# Nanobody substitutions against a Pab87-related domain

The target was a bacterial peptidase S12 Pab87-related C-terminal domain-containing protein, possibly just one domain of it. The binding site spanned several strands, neighbouring loops and a little helix, mixing charged side chains with nonpolar patches. All structures and binding effects described here came from computational prediction, not from experiments.

Target sequence: MGTLLGFDYSKPPASPAPASKNSAYLGRYTNDFFGEISVVEKEGGLAIIQGPKKMTFAMKHYDRDTFTYETEGENAVGRSGITFTIGPDGKATQVLVENLNVRGEGAFKRVPDQK

Starting nanobody: QVQLQESGGGLVQAGGSLRLSCAASGRTSSIYRMGWFRQAPGTEREFVAAIGWDGGSTYYADSVKGRFTISIDKAKNTVYLQMNSLKPEDTAVYYCAADTDDYAYPEYDYWGQGTQVTVSS

Residues were numbered sequentially along each chain, not by an antibody scheme. Every substitution was in the nanobody, and each design was compared with the baseline, the best design up to that point.

## Y59→N + D99→G + Y105→F

In CDR2, Y59 hydrogen-bonded to target N22 and E41 and rested against G44. In CDR3, D99 formed a salt bridge with target K60, while Y105 grazed K60 and R79. Predicted affinity was far lower, and no reliable pose emerged. Removing two polar anchors together probably cost too much.

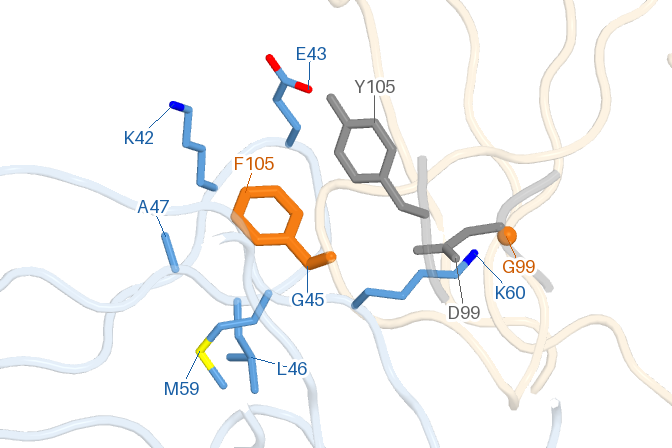
Y105→F and D99→G overlaid on the baseline pose near target E43 and K60, with old side chains gray, new ones orange and target residues blue. The close-ups each come from a single predicted structure, whose polar contacts are dashed; the text counts only contacts that most of the models share.

## Y32→H + Y59→N + T100→I

Y32 in CDR1 lay against target H61, Y59 reached N22 and E41, and the T100 backbone hydrogen-bonded to K60. This design was predicted to bind much more weakly, and its placement was uncertain. It shared Y59→N with the previous design, suggesting that asparagine could not match tyrosine's reach.

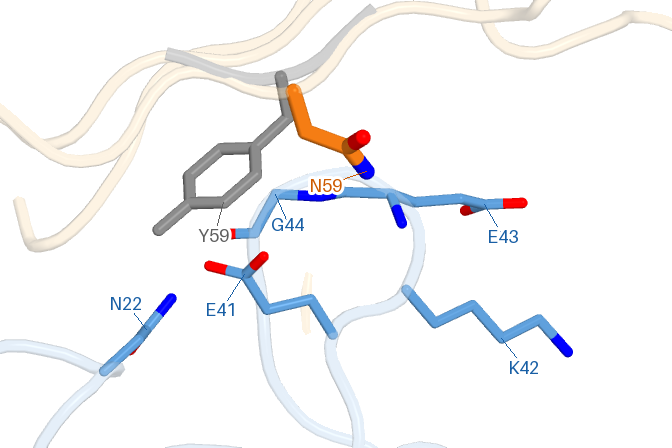
Y59→N overlaid near target N22, E41 and G44.

## D99→V + D102→P + A104→G

Of these CDR3 residues, D99 paired with target K60, D102 had no stable contact, and A104 brushed K60 and R79. Predicted affinity was much lower, with no dependable pose. Valine could not form the salt bridge, and proline and glycine may have altered the loop's shape.

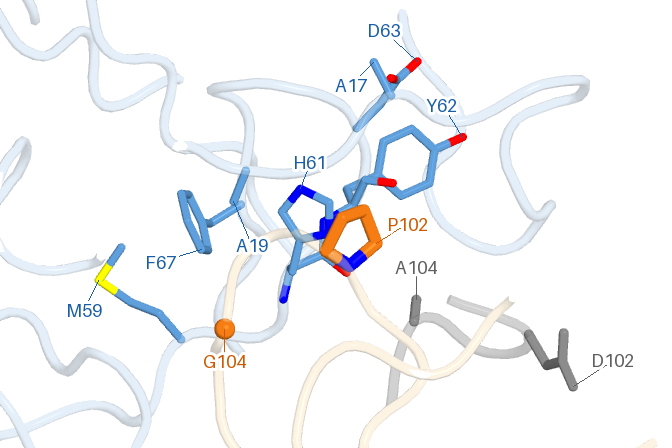
D102→P and A104→G overlaid near target H61, Y62 and D63.

## Y103→M + Y105→S + E107→L

Both CDR3 tyrosines only skimmed the target around K60, to which E107 made a backbone hydrogen bond. The design was predicted to bind far more tightly and became the baseline.

M103 settled against target Y9, K60 and T68, and its backbone hydrogen-bonded to R79. S105 stayed peripheral, L107 kept the backbone bond, and nanobody D101 gained contact with target P12. Flexible methionine plausibly fitted where a rigid ring had not, although its contribution was not isolated.

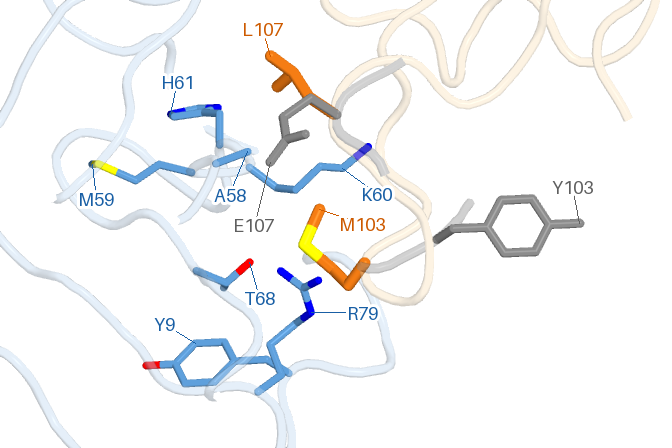
Y103→M and E107→L near target Y9, K60, T68 and R79, with the earlier nanobody overlaid on the new pose.

## R33→K + Y59→I + Y108→W

R33 in CDR1 and Y108 in CDR3 hydrogen-bonded to the backbone of target G44 and E43, respectively. Y59 bonded to N22 and leaned on E41 and G44. Predicted affinity was lower, so the baseline stood.

K33 and W108 preserved their bonds. Isoleucine, lacking a hydroxyl, kept some packing but lost N22, and nanobody L107 lost its bond to target K60. These losses may explain the decline.

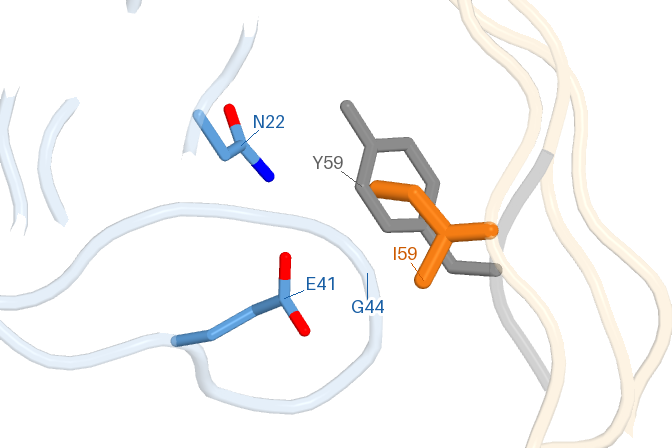
Y59→I beside target N22, E41 and G44.

## M103→S + S105→Y + L107→E

M103 nestled against target Y9, K60 and T68, S105 made little contact, and L107 bonded to K60 through its backbone. The design was predicted to bind far more weakly.

The pose shifted. Y105 met target R79 and E107 formed a salt bridge with it, but S103 offered only a backbone bond to K60. The new charge pair apparently could not compensate for the lost methionine packing.

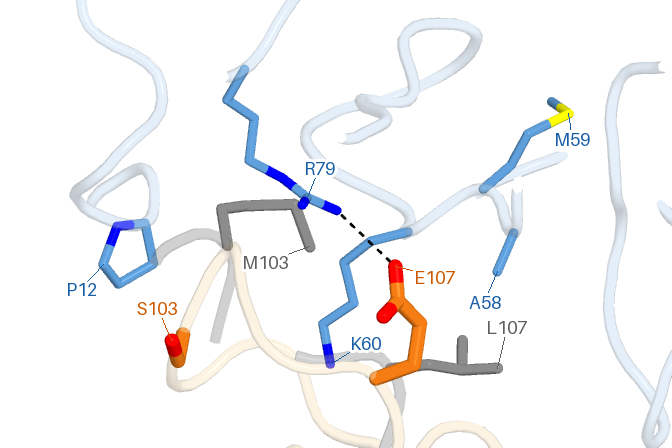
M103→S and L107→E near target A58, K60 and R79, with the baseline overlaid on the new pose.

## R33→S + D109→V

R33 touched and hydrogen-bonded to target G44, while D109 in CDR3 supplied a second salt bridge to K60. Predicted affinity was far lower, and the model found no convincing pose. Serine was probably too short to replace arginine, and valine had no charge to offer the lysine.

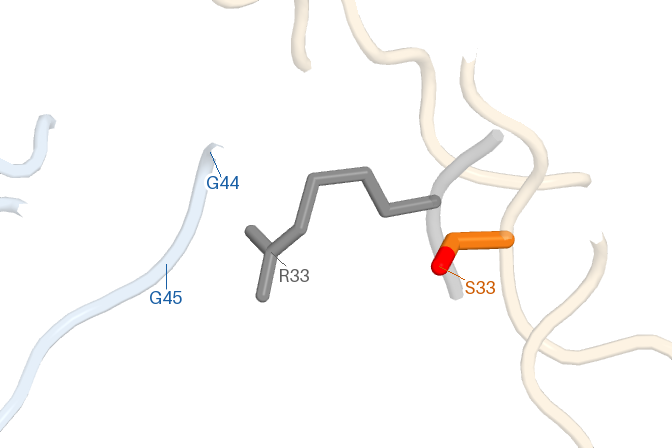
R33→S near target G44 and G45.

## Y59→D + D101→G + L107→F

Y59 contacted target N22, E41 and G44, D101 rested on P12, and the L107 backbone bonded to K60. This combination was predicted to bind much more weakly.

F107 gained packing against target K42, L46, A47 and A58. However, D59 put a negative charge beside E41, and G101 largely let go of P12. Repulsion and lost contacts may have masked any benefit from phenylalanine.

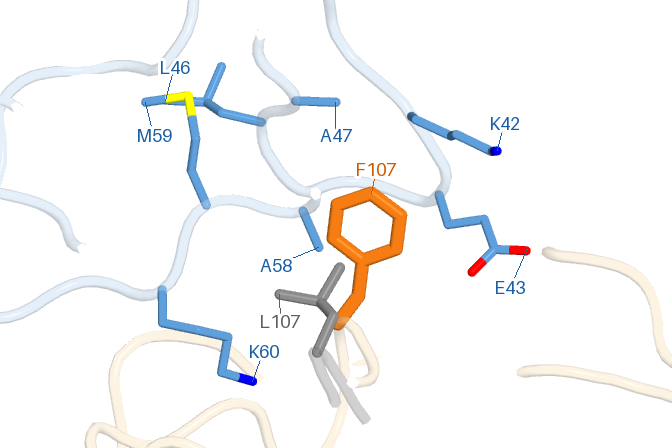
L107→F among target K42, L46, A47 and A58.

## P106→A + L107→M

Both CDR3 residues made backbone hydrogen bonds to target K60. Predicted affinity was higher, and the pair was carried forward.

A106 lost its bond, but M107 kept its own and extended across target K42, E43, G45 and A58. Nanobody A104 also gained a backbone bond to target R79. The longer nonpolar side chain probably covered this surface better, perhaps helped by a loop freed from proline's constraint.

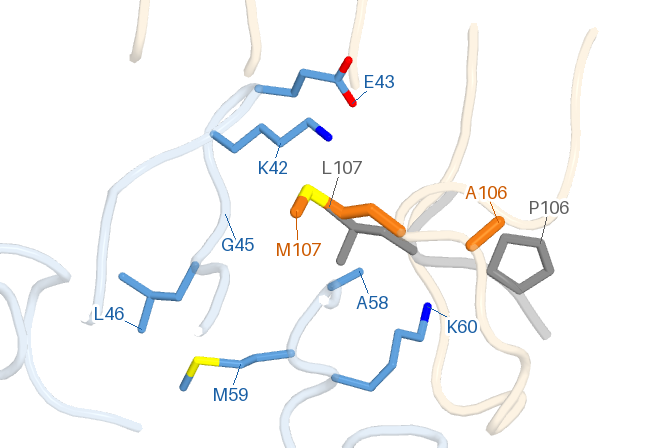
L107→M and P106→A near target K42, G45, A58 and K60.

## Y32→Q + D101→E + A104→T

Y32 lay against target H61, D101 touched P12, and the A104 backbone bonded to R79. The design was predicted to bind more tightly and replaced the baseline.

Q32 hardly reached H61, while E101 and T104 preserved their predecessors' contacts. Nanobody M103 gained target Y62, but several contacts disappeared, including the hydrogen bond from nanobody R33 to G44. The contacts did not clearly explain the gain.

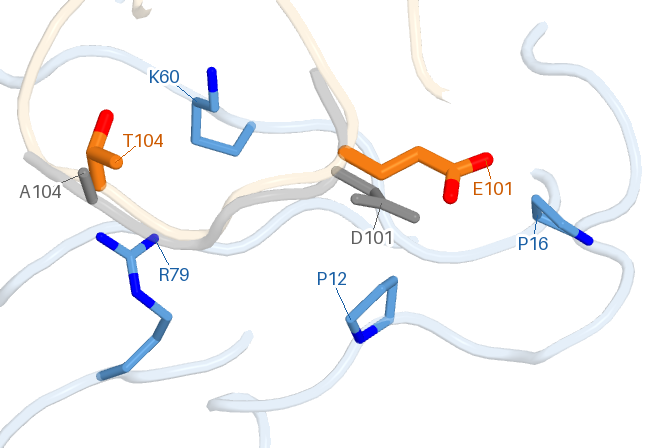
A104→T and D101→E near target P12, K60 and R79.

## Y59→G + A106→F + Y108→T

Y59 hydrogen-bonded to target N22 and Y108 to the E43 backbone, while A106 grazed A58 and K60. Predicted affinity was much lower, with no trustworthy pose. Losing both tyrosines likely stripped support from around target E41 to G44, and phenylalanine may have crowded the loop.

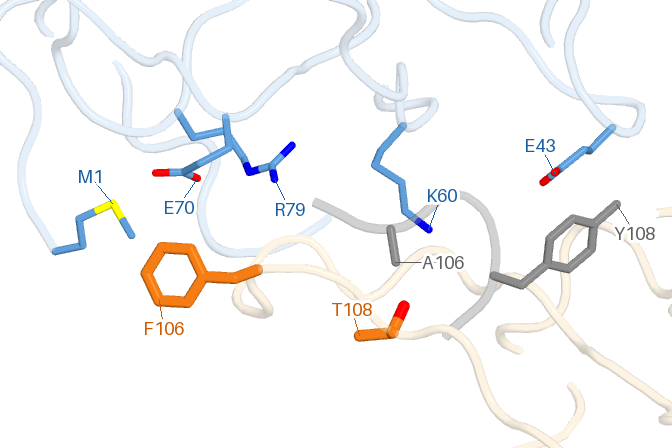
A106→F and Y108→T overlaid near target E43, K60 and R79.

## D99→E + T100→D

Both residues engaged target K60, D99 by a salt bridge and T100 through its backbone. The pair was predicted to bind far more weakly.

E99 retained the salt bridge, but D100 lost the hydrogen bond, and nanobody E101 and M103 both came away from target P12. Loop geometry seemed to matter more than extra negative charge near the lysine.

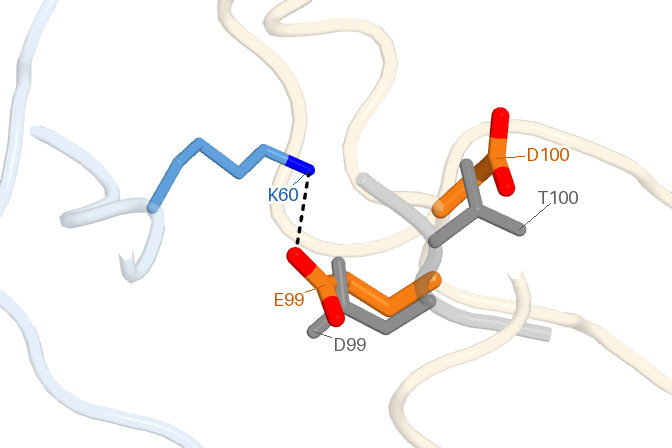
D99→E and T100→D beside target K60.

## D99→V + M103→D + T104→G

D99 paired with target K60, M103 contacted S10, P12, Y62 and R79, and the T104 backbone bonded to R79. Predicted affinity was far lower, and the pose was unresolved. Removing a salt bridge while putting a charge on a partly nonpolar patch probably undermined CDR3.

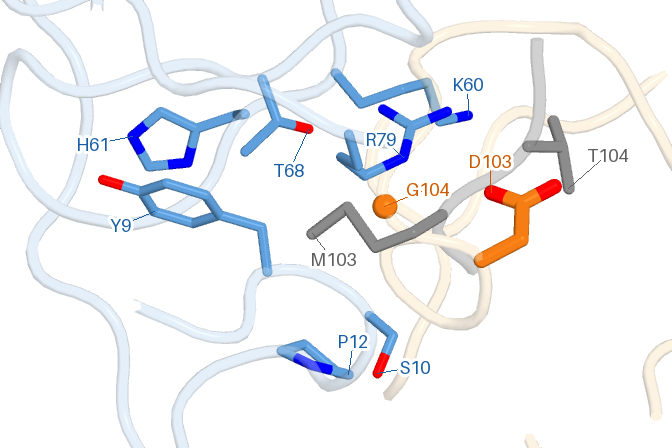
M103→D and T104→G overlaid near target S10, P12 and R79.

## Q32→S + R33→N + M107→K

Q32 brushed target H61, R33 rested on G44, and M107 covered K42, G45 and A58. This design was predicted to bind much more weakly and could not be placed reliably. Lysine may have been repelled by target K42 and K60, while asparagine shortened the reach toward G44.

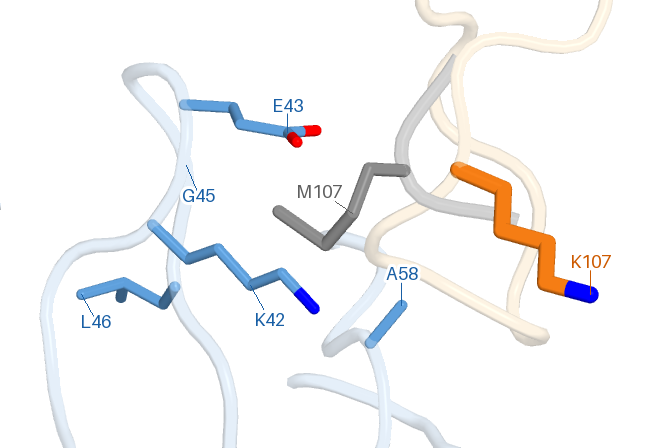
M107→K overlaid near target K42, G45 and A58.

## Y59→F + D99→S + Y108→P

Y59, D99 and Y108 made polar contacts with target N22, K60 and the E43 backbone, respectively. Predicted affinity was far lower, without a credible pose. None of the new side chains could reproduce those interactions, a likely cause.

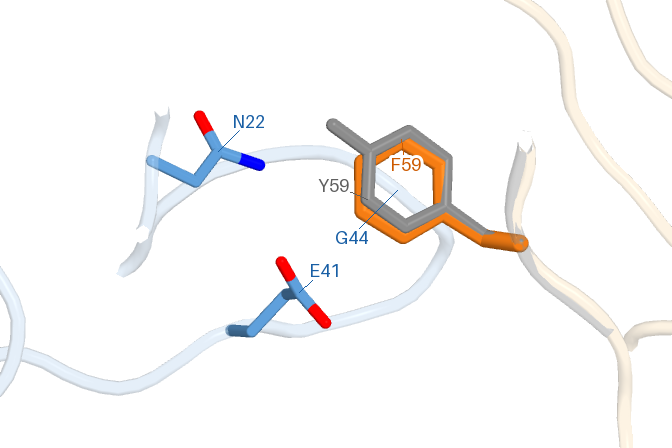
Y59→F overlaid near target N22, E41 and G44.

## M103→R + T104→N

M103 lay against target S10, P12, Y62 and R79, with the T104 backbone bonded to R79. The design was predicted to bind more weakly and was set aside.

R103 formed a salt bridge with target E70 but sat near the like-charged R79, and N104 lost the backbone bond. Nanobody T100 and E101 also lost their contacts. A new charge pair again seemed a poor exchange for methionine's packing.

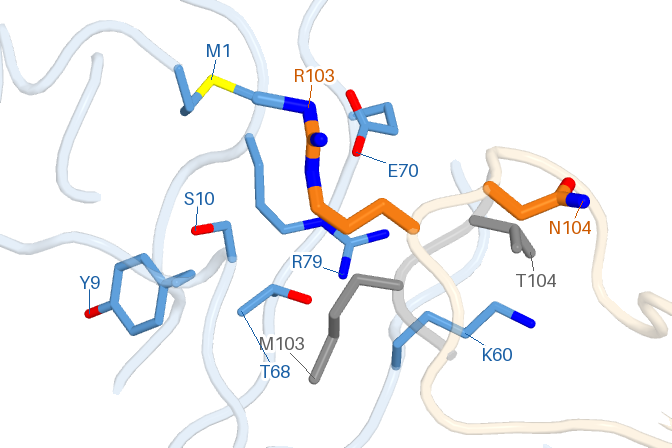
M103→R and T104→N near target K60, E70 and R79.

## The resulting design and the target's preferences

The best design carried Y32→Q + D101→E + Y103→M + A104→T + Y105→S + P106→A + E107→M. Its predicted affinity was far higher than that of the starting nanobody, and its interface was modelled with confidence.

Final nanobody: QVQLQESGGGLVQAGGSLRLSCAASGRTSSIQRMGWFRQAPGTEREFVAAIGWDGGSTYYADSVKGRFTISIDKAKNTVYLQMNSLKPEDTAVYYCAADTEDMTSAMYDYWGQGTQVTVSS

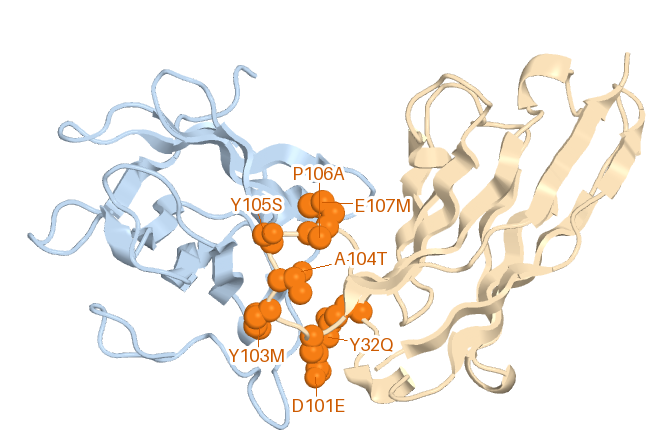
The final complex, with the target pale blue, the nanobody pale orange and substituted side chains as orange spheres.

Because substitutions always came in groups, preferences at single positions remained inferences. The predictions favored flexible, nonpolar methionines at nanobody positions 103 and 107, the first against target P12, Y62 and R79 and the second across K42, G45 and A58. They also favored holding target K60 with the acidic D99 and D109 and the backbone of T100, while the T104 backbone bonded to R79.

Around target E41 to G44, the predictions favored keeping the nanobody's long R33, framework F37 and F47, and two hydrogen-bonding tyrosines, Y59 toward target N22 and Y108 toward E43. They argued against shrinking these tyrosines, placing an acid beside target E41, disturbing the grip on K60, or trading either methionine for a charged side chain.